Changing an antibody Fv against a Micromonospora DUF4304 protein

The target is a DUF4304 domain-containing protein from Micromonospora: MGDVRATYRAMLRDDIAPALRALGFSSRYSLPDPESWALLGFQSSRFNTSESLTFTVNLCAVSRLVWESRRREQGHLPEKPSPRTFYGHFVWSCRLGHVMPVDKDVWWNLDEDAEAKGVASEVVAAISAYGLPSLRERL

The starting Fv, numbered sequentially along each chain: VH: QVQLQESGPGLVKPSETLSLTCTVSGFSVSESSMHWVRQAPGKGLEWLGVITIIGITYYNTPFTSRLTISVDTSKNQFSLKLSSVTAADTAVYYCARRKHWALEHWGQGTLVTVSS VL: EIVLTQSPDFQSVTPKEKVTITCRASQSDIYMLHWYQQKPDQSPKLLIKHISALESGIPSRFSGSGSGTDFTLTINSLEAEDAATYYCQQSIRYPLTFGQGTKLEIK

The predicted pose of the binder on its target:
């Protein structure tokens, strides 16, 4: 009986991260740009079990000038935005499913059947086709 | 380096369709979205719409029933069609590229006159 | 839709004067406001983005400021070549909107 959380972490490390680097993302899944923050991040559900895990992809983008202006007003803001945090309308944020043709919240599932490479392939394809262009649109 | 150039007929008859093409160089249409803006003689700038990198279009409210914006990747071109034109559609039409949140690159503009 | 209202519509100005153009938004928290210059028979040219960031190649006599609903373009010492129409523009949400324009002429 394996722990699906370990499978999830290994999938992110071994299958997804290398593919995203090949698409031009740096570590921590940012698109390098001198004038903008543009990032994606993975979020797993709080309701996961050792046998079943669901996760989704969050996107965010903001002008570096706008971000720094807000950091001067709100001293608690981090150096760069987190894709998992809602900061208000001055940061563009979106779940990946809402930039896909289905236009609704999309989550992927891992279970004990260990289909991680197949799930990773689907996630990378969705990021490549819809997530990356949506982030580039905000650059 | 980056250049945008509008082209199309300068005269269009009322009730017909205005059709324009924006030819771009210095970047690929697959990497950029295209905005269309017009300016009636002696008037201000009016945003018409956009086609995004993933092919989603957004049109300004008055134009939603008449405007089509499209892309032709093989020709590195963007296009605008505006149906059922009237004299009120007489304007200089610009294509513009958004970069870093603003309309950074503009074509020279092309005048379209709607007249019988 | 976000409406941008510029003031004044027209101003006749003397070289070397300080010129101030305002842009007022119909909604608060305008965090993305840009300024364009359009000379006669030319395309608009981006001057300032994000309220105050001067574009490369634009003279330092131009500056932008503001917050909330009220924004200002300032030309500190007007030059003859600054005779043009100036537009503010928001890029917060579609439809993108421009102010009605402010025309500057030289006396």
């Amino acid at each position: 009986m394996g722990d699906v959380r370990a499978t999830y972490r290994a999938m992110l490390r071994d299958d997804i991260a290398p593919a995203l680097r090949a698409l031009g993302f740096s570590s921590r899944y940012s698109l390098p740009d001198p004038e903008s923050w543009a990032l994606l991040g993975f979020q797993s559900s709080r309701f996961n079990t050792s046998e079943s895990l669901t996760f989704t992809v969050n996107l965010c983008a903001v002008s570096r000038l706008v971000w720094e202006s807000r950091r001067r007003e709100q001293g608690h803001l981090p150096e760069k935005p987190s894709p998992r945090t809602f900061y208000g309308h001055f940061v563009w944020s979106c779940r990946l499913g809402h930039v896909m043709p289905v236009d609704k919240d999309v989550w992927w599932n891992l279970d004990e059947d260990a289909e991680a490479k197949g799930v990773a392939s689907e996630v990378v394809a969705a990021i490549s086709a819809y997530g990356l262009p949506s982030l580039r649109e905000r650059l | 380096q980056v250049q945008l150039q509008e082209s199309g007929p300068g005269l269009v008859k009322p009730s017909e369709t205005l059709s324009l093409t924006c030819t771009v160089s210095g970047f690929s249409v697959s990497e950029s979205s295209m905005h269309w803006v017009r300016q009636a003689p002696g008037k201000g700038l009016e945003w018409l719409g956009v086609i995004t990198i993933i092919g989603i279009t957004y049109y300004n409210t008055p134009f939603t029933s008449r405007l089509t914006i499209s892309v032709d990747t093989s020709k590195n071109q963007f296009s605008l069609k505006l149906s059922s034109v009237t004299a009120a559609d007489t304007a200089v039409y610009y294509c513009a590229r958004r970069k870093h949140w603003a309309l950074e690159h503009w074509g020279q503009g092309t005048l379209v006159t709607v007249s019988s | 839709e976000i409406v941008l209202t510029q003031s004044p519509d027209f101003q006749s100005v003397t070289p070397k004067e300080k010129v101030t153009i305002t842009c007022r938004a119909s909604q608060s928290d305008i965090y993305m406001l840009h300024w364009y210059q359009q000379k006669p028979d030319q395309s608009p040219k981006l001057l300032i983005k994000h309220i105050s960031a001067l574009e490369s190649g634009i003279p330092s006599r131009f500056s932008g400021s503001g917050s909330g609903t009220d924004f200002t373009l300032t030309i500190n010492s007007l030059e003859a070549e600054d005779a043009a129409t100036y537009y503010c523009q928001q890029s917060i949400r579609y439809p993108l909107t421009f102010g009605q324009g402010t025309k500057l002429e030289i006396k």

All structures and binding effects here are model predictions, so experiments might show something different.

1. The first candidate puts glycine in place of heavy-chain Arg98, a CDR-H3 residue that lies against target Glu137, forming a salt bridge and a hydrogen bond to its backbone. Introducing glycine sharply lowers predicted affinity relative to the template, the best design so far, which for now is the starting Fv. No reliable bound structure emerges. Glycine removes the whole side chain and makes the loop more flexible, so lost bulk could matter as much as lost charge.

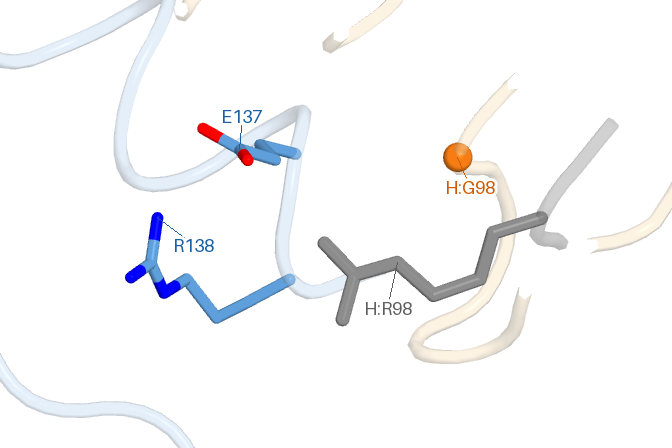
Glycine in place of heavy-chain Arg98 near target Glu137 and Arg138, with the old side chain gray, the new residue orange and the target's residues blue. Throughout, dashed lines are the polar contacts of just the one model drawn; the text counts only contacts that most of the models share.

2. Tyrosine goes in place of light-chain Asp29, which forms a salt bridge from CDR-L1 to target Arg70. The change appears detrimental to predicted binding, and the template stays. The model cannot place this candidate with confidence, but a neutral ring is probably a poor substitute for a carboxylate facing arginine.

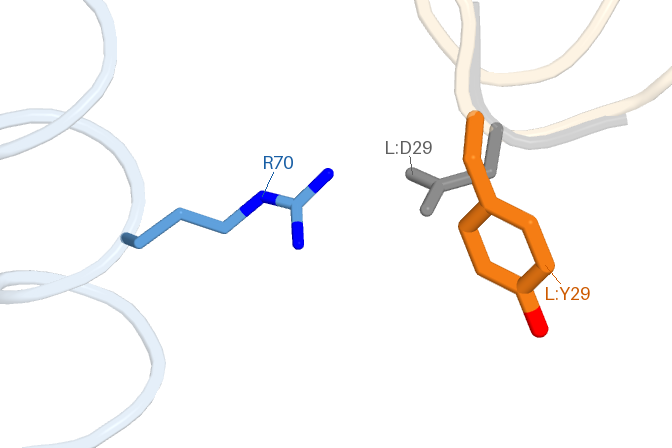
Tyrosine in place of light-chain Asp29, overlaid on the template's pose beside target Arg70.

3. Also in CDR-L1, this candidate has glycine in place of light-chain Tyr31, which rests against target Val66, His89 and Phe90 and hydrogen-bonds to the His89 backbone. The computed outcome is a less stable complex, so tyrosine stays. The new contacts are uncertain, though glycine presumably leaves this largely hydrophobic patch uncovered.

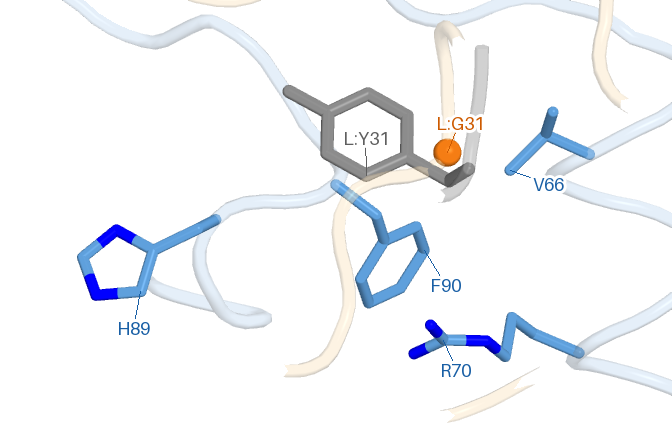
Glycine in place of light-chain Tyr31, with target Val66, Arg70, His89 and Phe90.

4. Histidine in place of heavy-chain Arg98 comes with tyrosine in place of light-chain Lys49. The arginine pairs with target Glu137, while the lysine, a framework residue, forms a salt bridge with target Glu35. Carrying both changes, the Fv is expected to bind far more weakly than the template, which stands. There is no dependable structure to inspect. Histidine may fill the arginine's space poorly, and tyrosine cannot keep the lysine's charge pairing, but their effects cannot be separated.

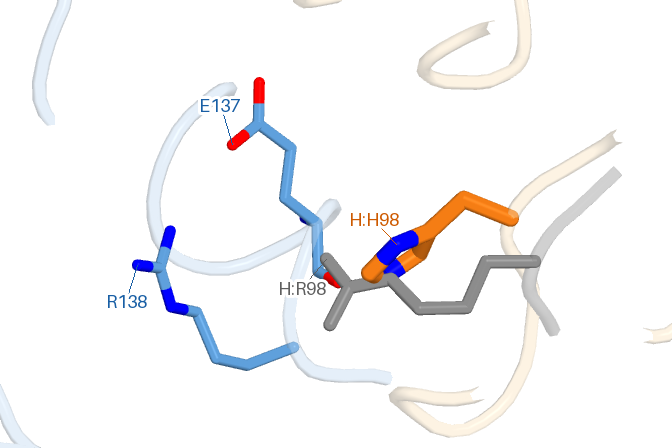
Histidine in place of heavy-chain Arg98, near target Glu137 and Arg138.

5. Tyrosine in place of light-chain Lys49 now accompanies isoleucine in place of light-chain His50. The lysine pairs with target Glu35, and the histidine, in CDR-L2, sits against target Ser63 and Leu65. The predicted outcome for binding is a decline, and neither change is kept. How this candidate docks is unclear. Losing the salt bridge is a plausible cost shared with candidate 4, although neither candidate tests it alone.

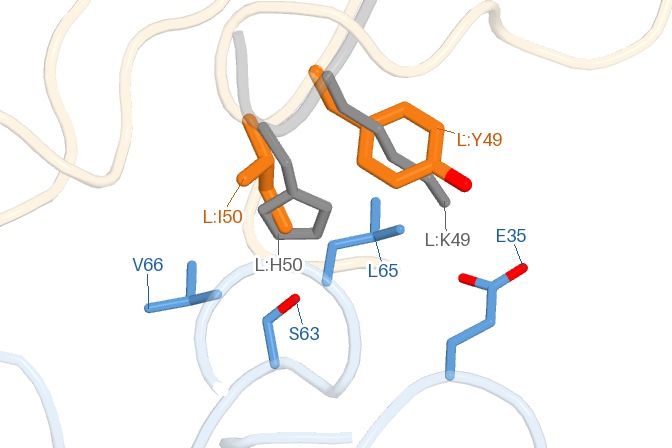
Isoleucine in place of light-chain His50 and tyrosine in place of light-chain Lys49, with target Glu35, Ser63, Leu65 and Val66.

6. This candidate has leucine in place of heavy-chain Ile54, which contacts target Pro133 from CDR-H2, and valine in place of light-chain Ala53, which grazes target Leu65 from CDR-L2. The model says the pair weakens the interface, so the template holds. With no trustworthy structure, contacts do not explain the result. Both changes preserve hydrophobic character, which suggests that shape matters at one or both sites.

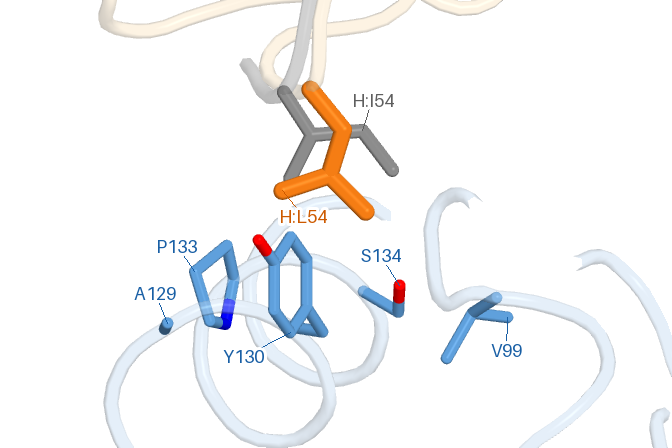
Leucine in place of heavy-chain Ile54, with target residues including Val99, Tyr130 and Pro133.

7. Arginine goes in place of heavy-chain Thr52, and aspartate in place of heavy-chain His100. The threonine, in CDR-H2, touches target Glu137, while the histidine, in CDR-H3, leans on target Glu35 and shares a backbone-to-backbone hydrogen bond with target Leu139. Introducing the pair greatly lowers predicted affinity, and it is set aside. The binding geometry is unresolved. Aspartate may be repelled by target Asp33 and Glu35, and arginine may be too large for the threonine's space.

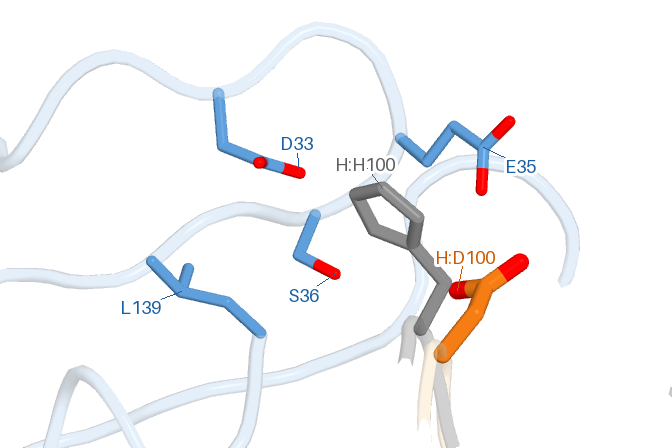
Aspartate in place of heavy-chain His100, with target Asp33, Glu35, Ser36 and Leu139.

8. Arginine goes in place of heavy-chain Ile56, a CDR-H2 residue with no consistent contact with the target. The change appears beneficial to predicted binding, and this candidate becomes the template. The arginine forms a salt bridge with target Asp103, hydrogen-bonds to the backbone of target His98 and Met100, and lies along target Val99. Heavy-chain Ile54 now meets that valine too. The likely advantage is reach, as a long side chain delivers positive charge and hydrogen-bond donors to a loop that the old residue does not engage.

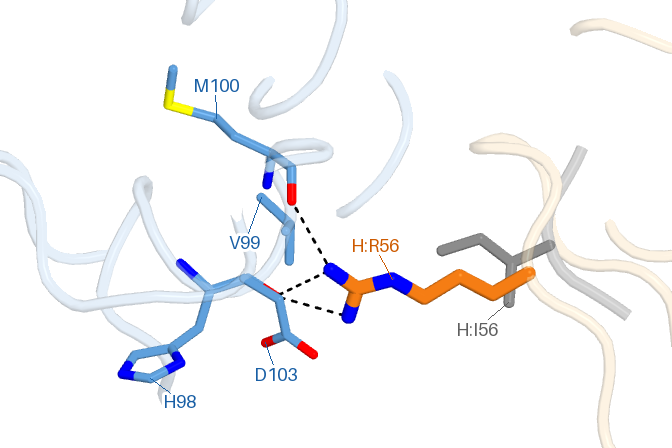
Arginine in place of heavy-chain Ile56, with target His98, Val99, Met100 and Asp103.

9. Isoleucine returns in place of heavy-chain Arg56, alongside glutamate in place of light-chain Asp29. The arginine holds the target loop around Asp103, and the aspartate pairs with target Arg70. The computed outcome is a much less stable complex, so the template keeps both residues. No convincing bound arrangement is found. Giving up the arginine's contacts probably accounts for part of the drop, and whether the longer acid adds to it remains open.

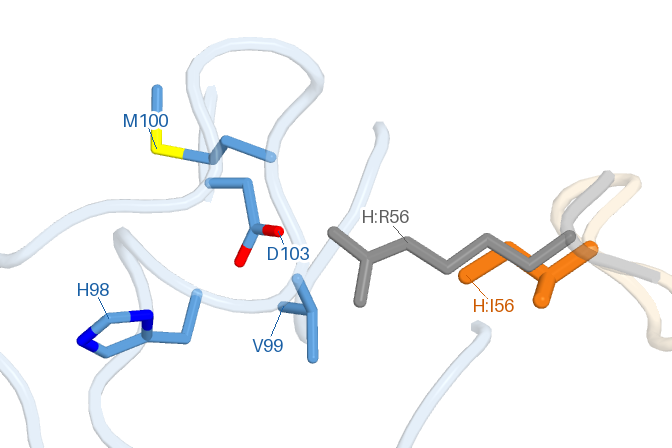
Isoleucine in place of heavy-chain Arg56, with target His98, Val99, Met100 and Asp103.

10. This candidate has arginine in place of heavy-chain Ile53 and lysine in place of heavy-chain His100. In the template, the CDR-H2 isoleucine nestles against target Pro133, Arg136 and Glu137. The histidine touches target Glu35 and Leu139, hydrogen-bonding to target Asp33 and the Leu139 backbone. Carrying both changes, the Fv is expected to be a far weaker binder, and the template stands. Its placement is uncertain, but the new arginine may be repelled by target Arg136, and lysine may miss the histidine ring's fit despite the nearby acids.

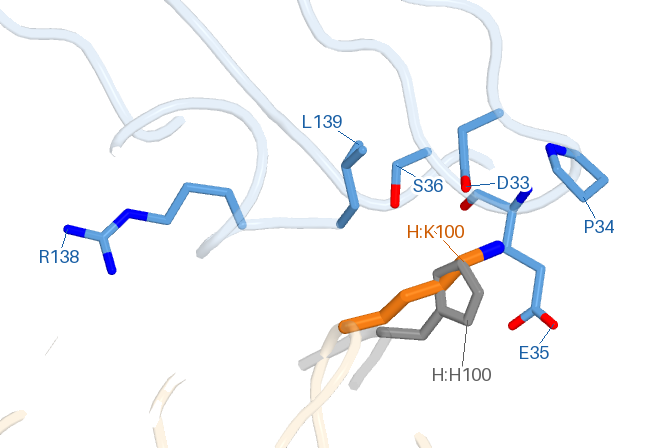
Lysine in place of heavy-chain His100, overlaid on the template's pose near target Asp33, Glu35, Arg138 and Leu139.

11. Glutamate goes in place of heavy-chain Arg98, which in this template no longer pairs with target Glu137 and instead sits near the like charge of target Arg138. The predicted outcome for binding is a steep decline, so arginine stays. The model settles on no clear complex. An acid might complement target Arg138, but it probably also faces repulsion from target Glu137, and it fills less space.

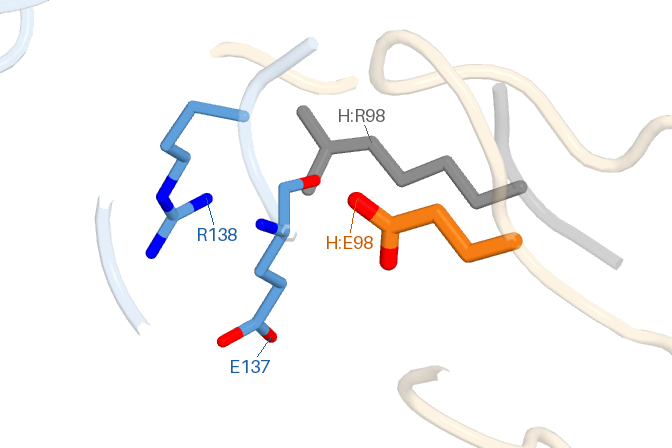
Glutamate in place of heavy-chain Arg98, near target Glu137 and Arg138.

12. Tryptophan in place of light-chain Tyr31 comes with phenylalanine in place of light-chain Lys49. The tyrosine covers target Val66, His89 and Phe90, and the lysine pairs with target Glu35. The model says these changes greatly weaken the interface, and both are dropped. New contacts cannot be read reliably. Phenylalanine cannot form the salt bridge, while tryptophan is bulkier than tyrosine and lacks its hydroxyl, so either could be responsible.

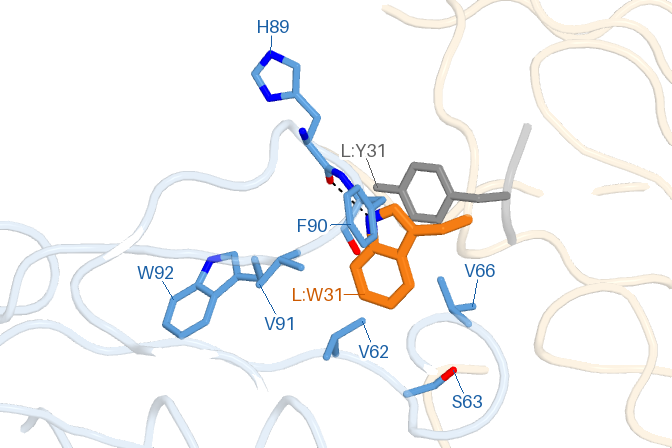
Tryptophan in place of light-chain Tyr31, with target residues including Val66, His89, Phe90 and Trp92.

13. Phenylalanine goes in place of light-chain Tyr94, a CDR-L3 residue that only brushes target Glu137. Introducing it keeps predicted affinity about the same, and the template retains tyrosine. The phenylalanine makes no lasting contact with the target, suggesting that the hydroxyl contributes little at this edge of the interface.

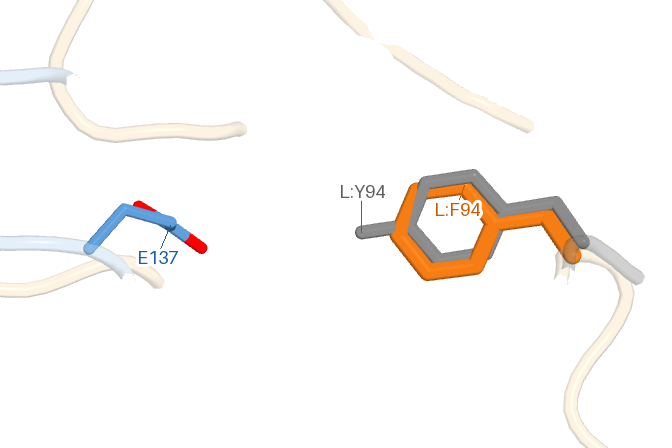
Phenylalanine in place of light-chain Tyr94, near target Glu137.

14. This candidate has leucine in place of heavy-chain Ile53 and phenylalanine in place of heavy-chain Leu103. The isoleucine lies against target Pro133, Arg136 and Glu137, while the CDR-H3 leucine has no regular partner on the target. The pair appears beneficial to predicted binding, and both join the template. Heavy-chain Leu53 keeps the same neighbors and adds a backbone hydrogen bond with target Glu137. The phenylalanine still makes no consistent target contact, and heavy-chain Glu104 now sits near target Glu35, a potentially repulsive pairing. Leucine may seat better on the helix, or phenylalanine may adjust CDR-H3 from within, but neither is tested alone.

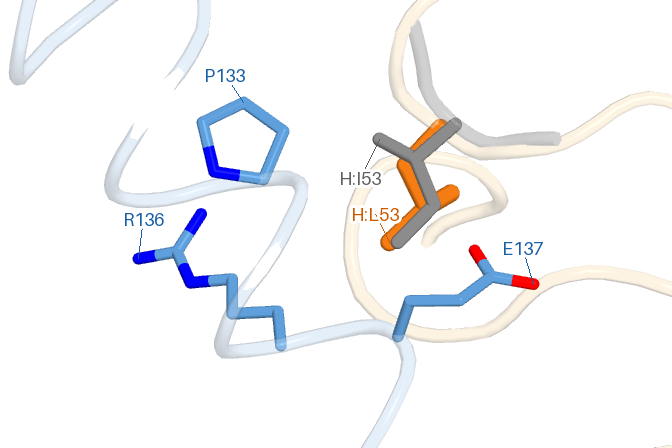
Leucine in place of heavy-chain Ile53, with target Pro133, Arg136 and Glu137.

15. Tyrosine in place of heavy-chain Arg98 comes with aspartate in place of light-chain Met32. By now the arginine only grazes target Leu139, and the CDR-L1 methionine just reaches target Val66. The computed outcome is a more stable complex, and both changes are kept. The tyrosine lightly touches target Glu137, and the aspartate settles against target Val66. Light-chain Tyr31 gains packing with target His89 and loses it with Val66, while heavy-chain Trp101 loses its hydrogen bond to target Ser36. These contacts do not clearly explain the gain, which belongs to the pair. Tyrosine may preserve useful bulk without putting a positive charge near target Arg138.

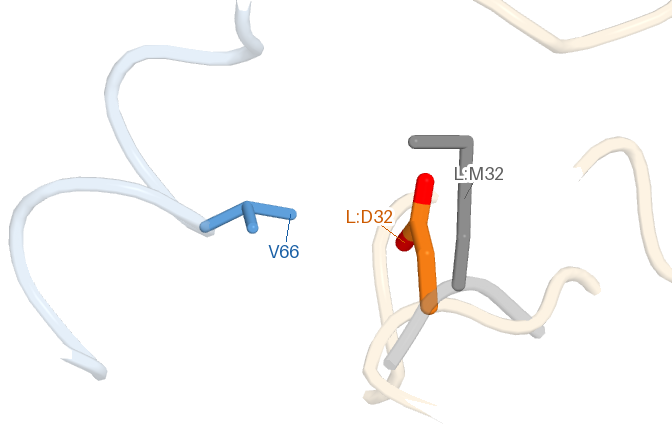
Aspartate in place of light-chain Met32, beside target Val66.

Candidate 15 is the best design overall and is predicted to bind far better than the starting Fv. It carries heavy-chain Leu53, Arg56, Tyr98 and Phe103, together with light-chain Asp32.

Its sequence is: VH: QVQLQESGPGLVKPSETLSLTCTVSGFSVSESSMHWVRQAPGKGLEWLGVITLIGRTYYNTPFTSRLTISVDTSKNQFSLKLSSVTAADTAVYYCARYKHWAFEHWGQGTLVTVSS VL: EIVLTQSPDFQSVTPKEKVTITCRASQSDIYDLHWYQQKPDQSPKLLIKHISALESGIPSRFSGSGSGTDFTLTINSLEAEDAATYYCQQSIRYPLTFGQGTKLEIK

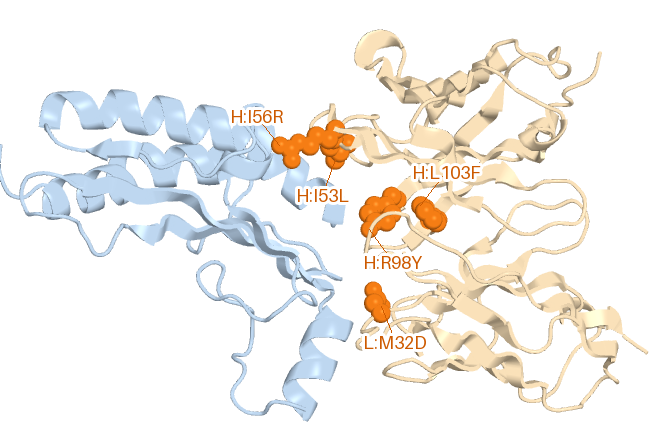
The whole final complex, with the target pale blue, the binder pale orange and the side chains that differ from the start as orange spheres.

On the heavy chain, the predictions favor a CDR-H2 that spans the target's Pro133 to Glu137 helix and the neighboring loop. Small polar heavy-chain Thr52, joined by Ser33 from CDR-H1, meets target Glu137, while aliphatic heavy-chain Leu53 and Ile54 cover target Pro133. Heavy-chain Arg56, the only change shown to help predicted binding on its own, supplies a long, positive side chain for target Asp103. In CDR-H3, heavy-chain His100 hydrogen-bonds to target Asp33 and Glu35, and heavy-chain Trp101, never varied, spreads across target Ser36, Ala61 to Ser63 and Arg138. Heavy-chain position 98 seems to suit a large side chain, which need not be positive.

On the light chain, the predictions favor Asp29 opposite target Arg70, Tyr31 against target His89 and Phe90, Lys49 opposite target Glu35, and His50 against target Ser63 and Leu65.

They most clearly disfavor glycine or glutamate at heavy-chain 98, tyrosine at light-chain 29 and glycine at light-chain 31. Aromatic rings at light-chain 49 and the charged replacements tried at heavy-chain 52, 53 and 100 also look worth avoiding, though that evidence comes only from paired changes.